Client: My starting design is a 64-residue minibinder: SYKDELRRKLLEAIEELKKKGFDDEDIVEHGEDMISFYVNRAKDPESIDDVVDEFYELLKKFAQ

Its target is a DUF3291 domain-containing protein from Bacteroidota: MQLAQVNIAEMLAPIDDPIMADFVNNLDRINELAEKSDGFVWRLKGDEGNATAITVFDNLFLIINMSVWKDSESLFDFVYKTAHSDILKRKKEWFHKLPRMHMAFWYIENGHEPTPEEAKERLYYLQEHGETPYSFSFKSKFTETDAKEYIPKK

Predicted starting complex, target first:
């Protein structure tokens, strides 16, 4: 199995506002950095090559970012040990402060490309039930066996 | 020792956040994720409780 990750962010302004320009101007570079990272498998993107135009929420200021990694270690290394951290430190210039529960991980079969609706369901499950093998975060370490044996609650 | 290695990794992570210019609120948020990540991968989780407590106390200083 592989590890899917989703995060959502609420923009301070529409994507085409000058406030968002530096975020938008860095998207290709950060996405390319992810694609070159050890353990990278896949990322969600639209026609423009990124996920900023993909809408899955009623709030049009919410954007979704989703990627698939070999494991949580590969994801952690990308998030914290690469130039991605330069964008991470600037997130308050572009996005409202959100709780950490706006990010979720889950296991997928190799070669599966998760959909935004799948990711939304996994994120909401984490928010409602907390850390489980169905949906979790860096706070937990679950195995693929844990995920296969877990029966999601209604 | 394993405990000394964990302490070193956590200290380096916090110092790296500071060097990169993360503000105190972000240091707390990302520091908590880093602690959890390393703790969950510990060979003997019970043997490191004092290191974990030490780093949570360190993060409280940034929350002030």
């Amino acid at each position: 199995m592989q590890l899917a990750q989703v995060n959502i962010a609420e923009m301070l302004a529409p994507i085409d506002d000058p406030i968002m320009a530096d975020f938008v101007n860095n998207l290709d570079r950060i996405n390319e950095l992810a694609e070159k990272s050890d353990g990278f498998v896949w990322r969600l993107k639209g026609d423009e090559g990124n996920a900023t135009a993909i809408t899955v929420f009623d709030n049009l200021f919410l954007i979704i970012n989703m990627s698939v990694w070999k494991d949580s270690e590969s994801l952690f290394d990308f998030v914290y040990k690469t130039a991605h951290s330069d964008i991470l430190k600037r997130k308050k210039e572009w996005f409202h402060k959100l709780p950490r529960m706006h990010m979720a991980f889950w296991y997928i079969e190799n070669g599966h490309e998760p959909t935004p609706e799948e990711a939304k369901e996994r994120l909401y499950y984490l928010q409602e039930h907390g850390e489980t093998p169905y949906s979790f975060s860096f706070k937990s370490k679950f195995t693929e066996t844990d995920a296969k044996e877990y029966i999601p609650k209604k | 020792s394993y405990k000394d290695e964990l302490r070193r990794k956590l200290l380096e992570a916090i110092e790296e956040l500071k060097k990169k210019g993360f503000d105190d609120e972000d240091i707390v948020e990302h520091g908590e994720d880093m602690i959890s990540f390393y703790v969950n991968r510990a060979k003997d989780p019970e043997s490191i409780d004092d290191v974990v407590d030490e780093f949570y106390e360190l993060l409280k200083k940034f929350a002030q």

How does it sit?

Consultant: Binder helix 2 lies across the target's F76, Y80 and F138, while the preceding loop meets target L88, K89 and K92. All structures and outcomes here are computed, with no experimental confirmation.

Client: What about E25W+M34F+R41E? Binder E25 pairs with target K92 and K97, M34 touches target F76 and Y80, and R41 bonds to target S72 and E73.

Consultant: The mutant ranks lower and has no reliable pose. Placing glutamate near the target's acidic E73 may contribute.

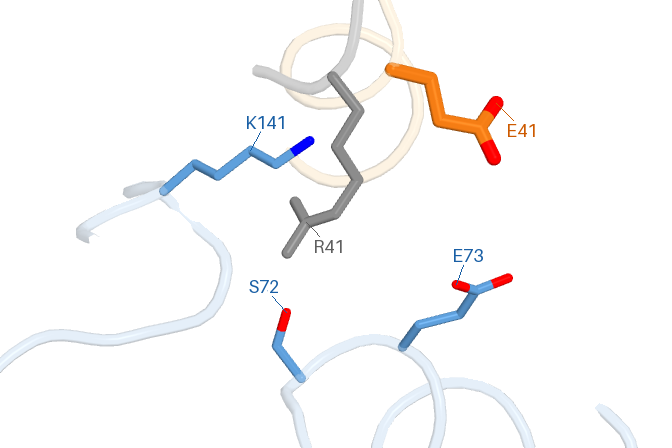
R41E near target S72, E73 and K141, with the old side chain gray, the new orange and target residues blue. Only one of the repeated predictions is pictured each time, with dashes for its possible hydrogen bonds; a bond that most other predictions lack is treated as absent in the text.

Client: And F22M+M34S+F37Y? F22 rests against target L88 and K89; binder M34 and F37 share target F76.

Consultant: This is predicted to impair binding. No dependable pose emerges, perhaps because hydrophobic packing is reduced.

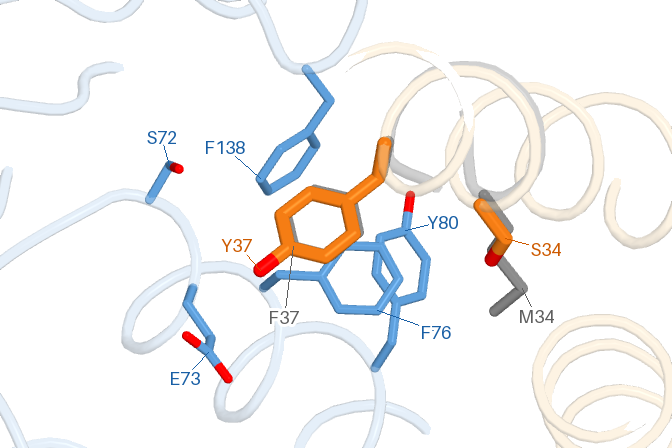
F37Y and M34S beside target F76, Y80 and F138.

Client: D33P? That aspartate bonds to target Y80 and R100.

Consultant: It ranks about the same. Proline only grazes target Y80 and F138, suggesting the aspartate's bonds add little.

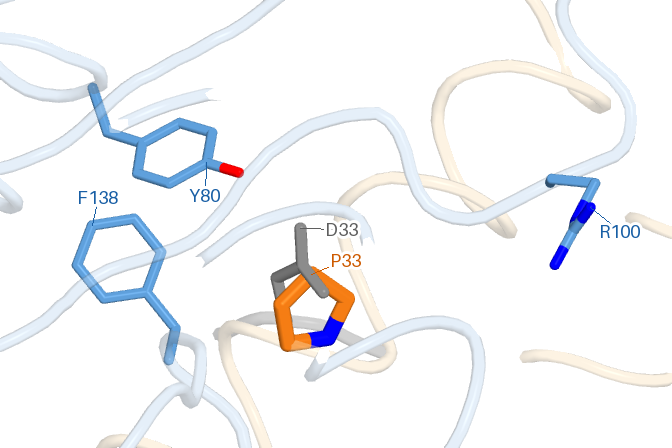
D33P with target Y80, R100 and F138.

Client: What does F22A do, removing the ring beside target L88 and K89?

Consultant: Predicted binding is essentially unchanged. Alanine still reaches L88, and new helix 1 contacts with target Y80 and H84 may offset bonds lost elsewhere.

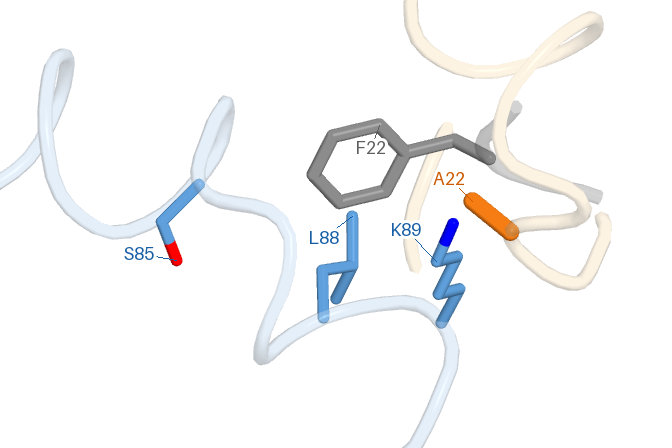
F22A near target S85, L88 and K89.

Client: I35A? This helix 2 residue has no lasting target contact.

Consultant: It ranks higher and becomes the baseline. Alanine makes no lasting contact either, though binder E16 gains a salt bridge to target K81. The effect is presumably indirect.

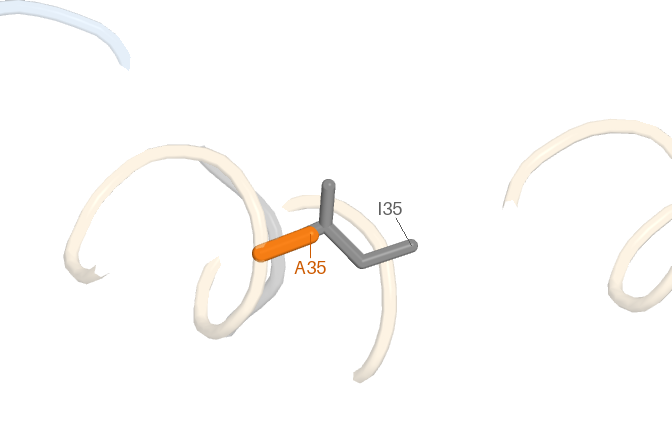
I35A, with no target residue close enough to draw.

Client: Consider D26N+D33N. These aspartates now pair with target K92 and K139, respectively.

Consultant: The pair is predicted to improve binding and is carried forward. Binder N26 merely brushes target K89 and K92, while N33 hydrogen-bonds to target Y80 and lies against F138. A neutral amide may suit that aromatic patch, but neither substitution is isolated.

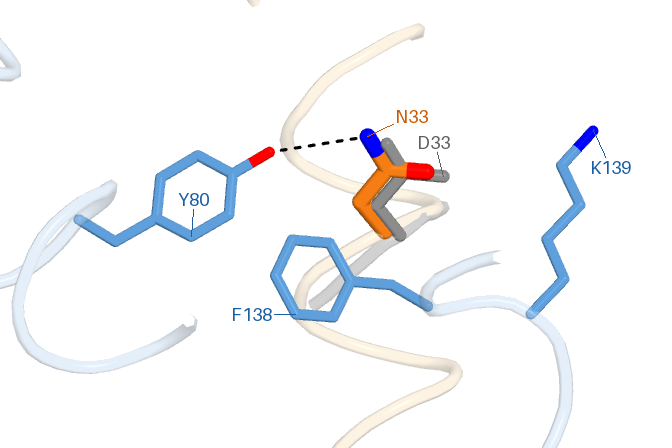
D33N among target Y80, F138 and K139.

Client: F22W+S36E? F22 touches target S85, L88 and K89, and S36 touches target K139.

Consultant: This mutant ranks far lower and cannot be placed reliably. Tryptophan may crowd a site that tolerates alanine, although the glutamate could also be responsible.

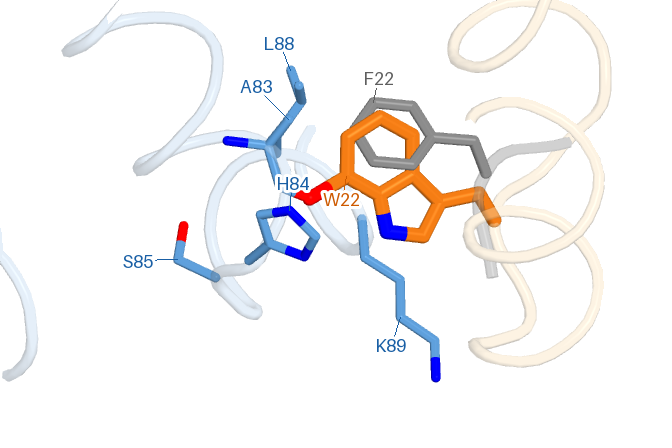
F22W beside target S85, L88 and K89.

Client: How about E16Y+F37Y+R41Y? E16 pairs with target K81, F37 covers target E73, F76 and F138, and R41 pairs with target E73.

Consultant: It ranks lower. Binder Y16 bonds to the target's Y80 backbone and S85, and Y37 keeps the ring contacts, but Y41 only touches target K141. The lost salt bridges may outweigh the gains.

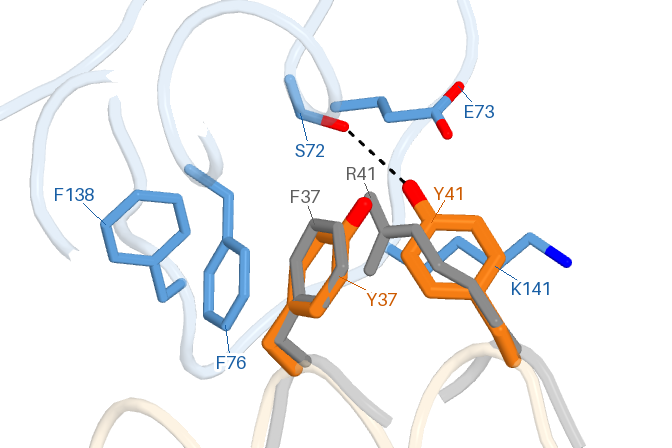
F37Y and R41Y near target E73, F76 and K141.

Client: E25D, shortening the acid that reaches target K92 and K97?

Consultant: The ranking hardly moves, so the baseline stays. Aspartate keeps both salt bridges, suggesting charge matters more than length.

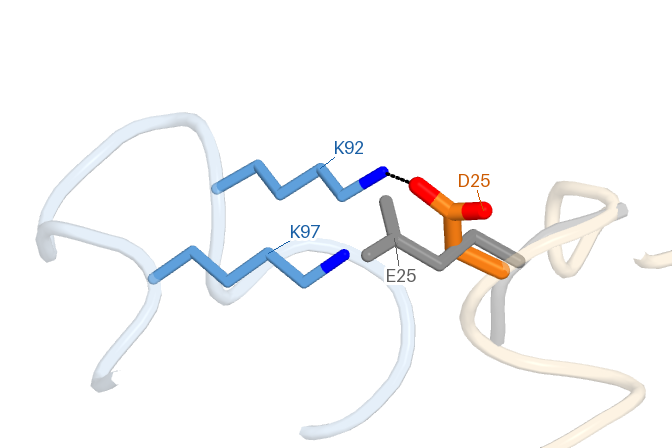
E25D with target K92 and K97.

Client: H30F? The histidine hydrogen-bonds to target Y80 and nestles against it and L88.

Consultant: By the model, this is far less likely to bind. Phenylalanine touches target Y80 and A83, but the hydrogen bond and L88 contact disappear. A purely hydrophobic ring seems insufficient here.

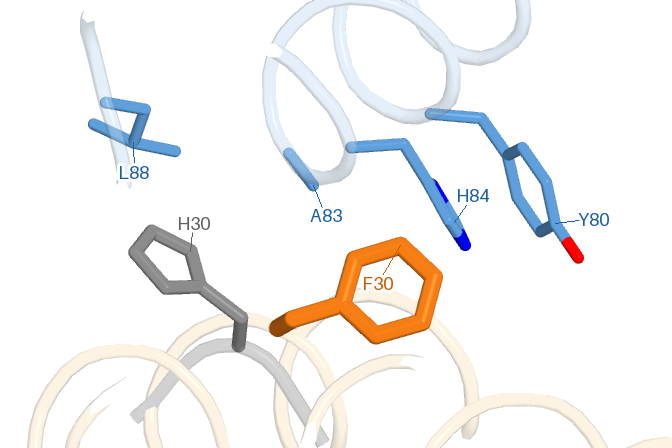
H30F near target Y80, A83 and L88.

Client: What of R41H? Arginine bonds to target S72 and forms a salt bridge with E73, though it sits near the target's positive K141.

Consultant: It ranks far lower. Histidine hydrogen-bonds to E73 but loses the salt bridge and the S72 bond. Arginine's reach and charge probably outweigh any repulsion from K141.

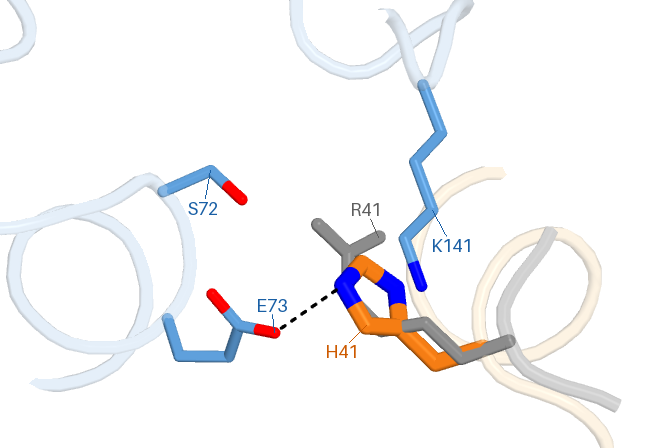
R41H beside target S72, E73 and K141.

Client: N33D+R41N? N33 engages target Y80 and F138, and R41 engages target S72 and E73.

Consultant: This is predicted to impair binding greatly. Binder D33 trades the Y80 bond for a salt bridge to target K139, and N41 has no stable contact. Losing arginine plausibly hurts again, though the aspartate may contribute.

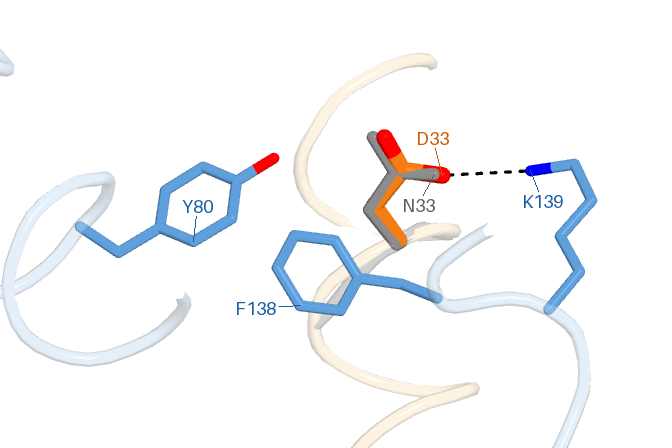
N33D with target Y80, F138 and K139.

Client: And F37I+Y38H? Both original rings lean on target F76.

Consultant: The mutant ranks far lower, without a trustworthy pose. Broad aromatic faces may cover this patch better than a branched side chain and a smaller, polar ring.

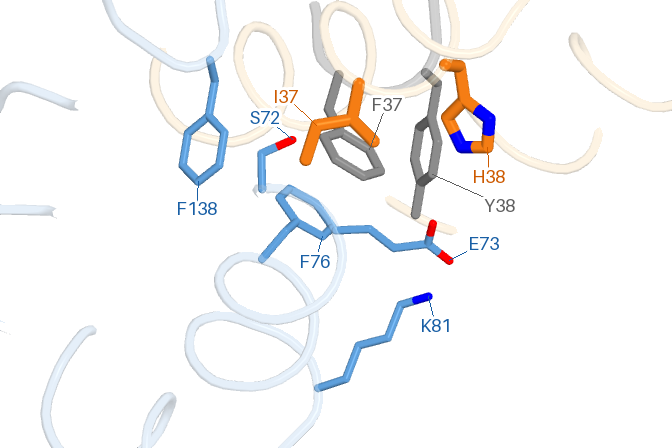
F37I and Y38H near target E73, F76 and F138.

Client: H30M+N33F+S36Q? Binder H30 and N33 both hydrogen-bond to target Y80, while S36 meets target K139.

Consultant: The model finds it far less likely to bind, and its placement is uncertain. A plausible cause is that methionine and phenylalanine cannot replace those hydrogen bonds.

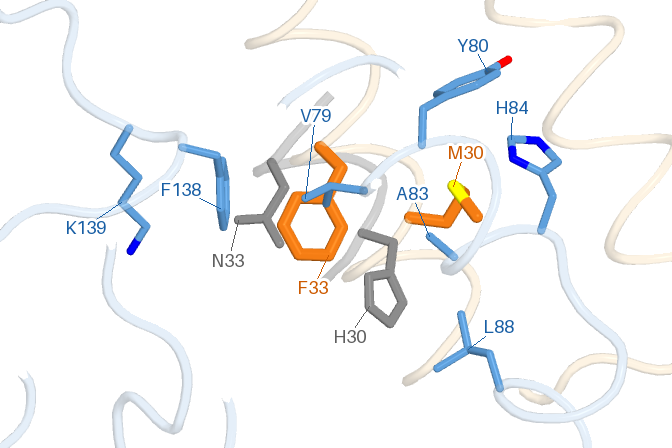
N33F and H30M among target Y80, L88 and F138.

Client: How about L10A+E25D+G31A? Of these, only E25 steadily contacts the target, at K92 and K97.

Consultant: It ranks higher and becomes the baseline. D25 keeps the K97 bridge, and neither alanine makes lasting contact. Binder N26 gains a bond to the target's L88 backbone and I27 meets target K89, while some helix 1 contacts vanish. Since E25D alone is neutral, the alanines may help by adjusting internal packing or steadying helix 2, but their roles are not separated.

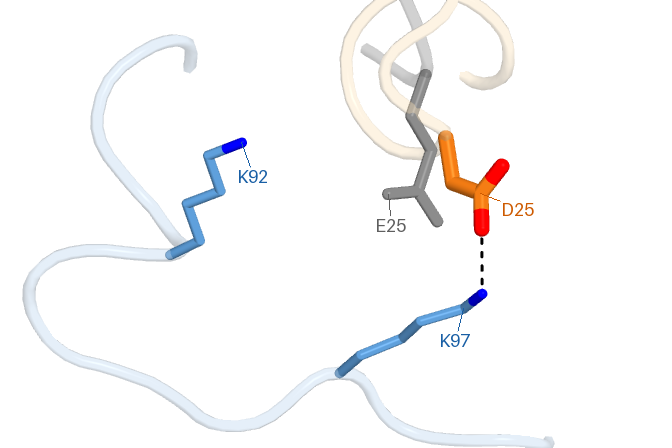
E25D beside target K92 and K97.

Client: D25Y, replacing the acid paired with target K97?

Consultant: It is predicted to impair binding sharply. Tyrosine lies against target K92 and K97 without a salt bridge, so these lysines appear to favor a negative partner.

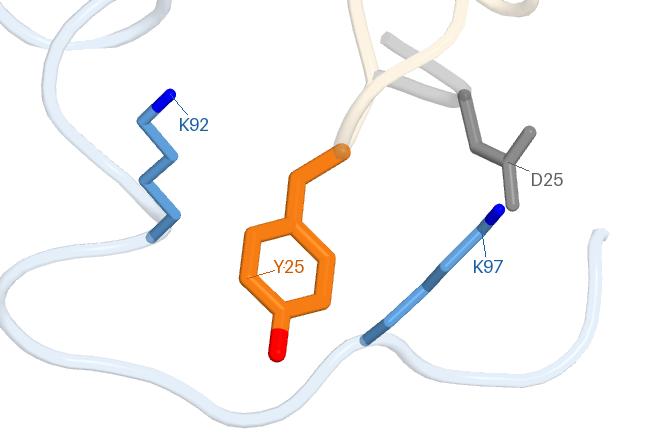
D25Y near target K92 and K97.

Client: F62L? In this baseline, the helix 3 phenylalanine rests on target S85 and K89, and its backbone bonds to K89.

Consultant: That ranks far lower. Leucine retains only the S85 contact, and binder D25 loses its bridge to target K97. The ring may help hold the surrounding interface in position.

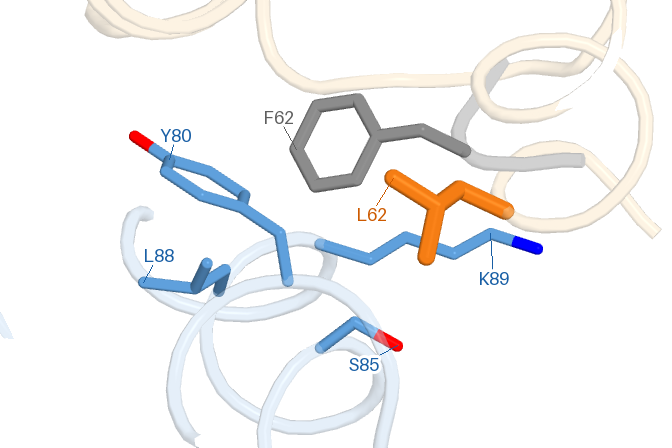
F62L with target S85, L88 and K89.

Client: D24E+F37I+F62T? D24 pairs with target K92, F37 covers target F76 and F138, and F62 meets target S85 and K89.

Consultant: This mutant is far less likely to bind, by the model, and yields no convincing pose. Removing both rings is a likely cause, though the blame cannot be divided.

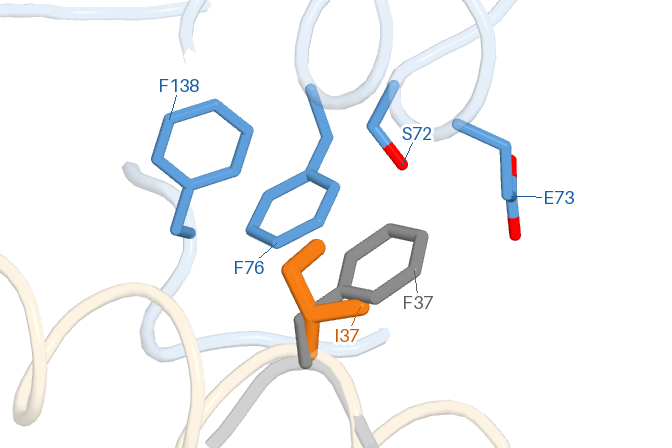
F37I beside target E73, F76 and F138.

Client: And H30N+F62Y? H30 contacts target Y80 and L88, and F62 contacts target S85 and K89.

Consultant: It ranks far lower. Binder N30 keeps the Y80 hydrogen bond but loses L88, while Y62 shifts to target K81, T82 and A83. Either the smaller amide or the added hydroxyl may disturb the fit.

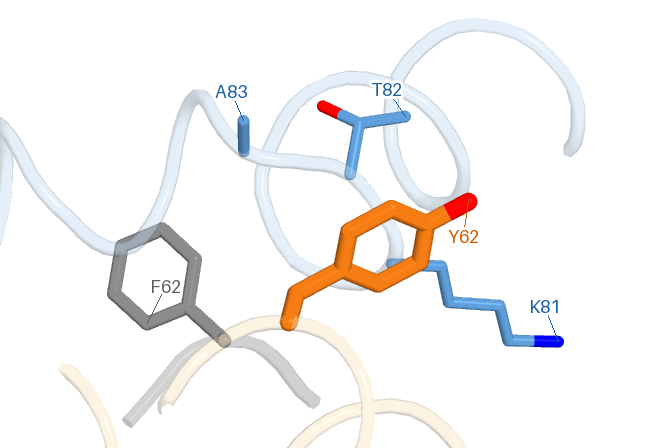
F62Y near target K81, T82 and A83, with the old binder laid onto the new pose.

Client: Which design comes out best overall?

Consultant: The one carrying L10A+E25D+D26N+G31A+D33N+I35A, which ranks far higher than the start and has a confidently predicted interface: SYKDELRRKALEAIEELKKKGFDDDNIVEHAENMASFYVNRAKDPESIDDVVDEFYELLKKFAQ

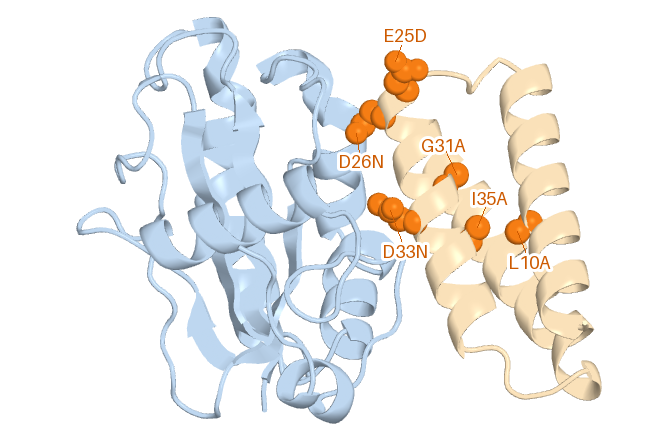
The whole final complex, target pale blue and binder pale orange, with side chains that differ from the start as orange spheres.

Client: So what does this target want from a binder?

Consultant: The predictions favor a hydrophobic center, with binder M34, F37, Y38 and L58 covering the target's F76, Y80 and F138. Beside it, they favor polar partners for target Y80: histidine at binder position 30 and probably asparagine at 33. At the edges, they favor complementary charges, with arginine at 41 facing target E73 and either acid at 25 facing target K97, along with phenylalanine at 62 against target S85 and K89. Alanines at binder positions 10, 31 and 35 and asparagine at 26 accompany higher rankings, though only I35A is isolated.

By the model, the clearest things to avoid are removing the charge at binder position 25 or 41, putting a nonpolar ring at 30, and shrinking the ring at 62. Combined mutants also caution against extra bulk at 22 and losing the aromatic ring at 37.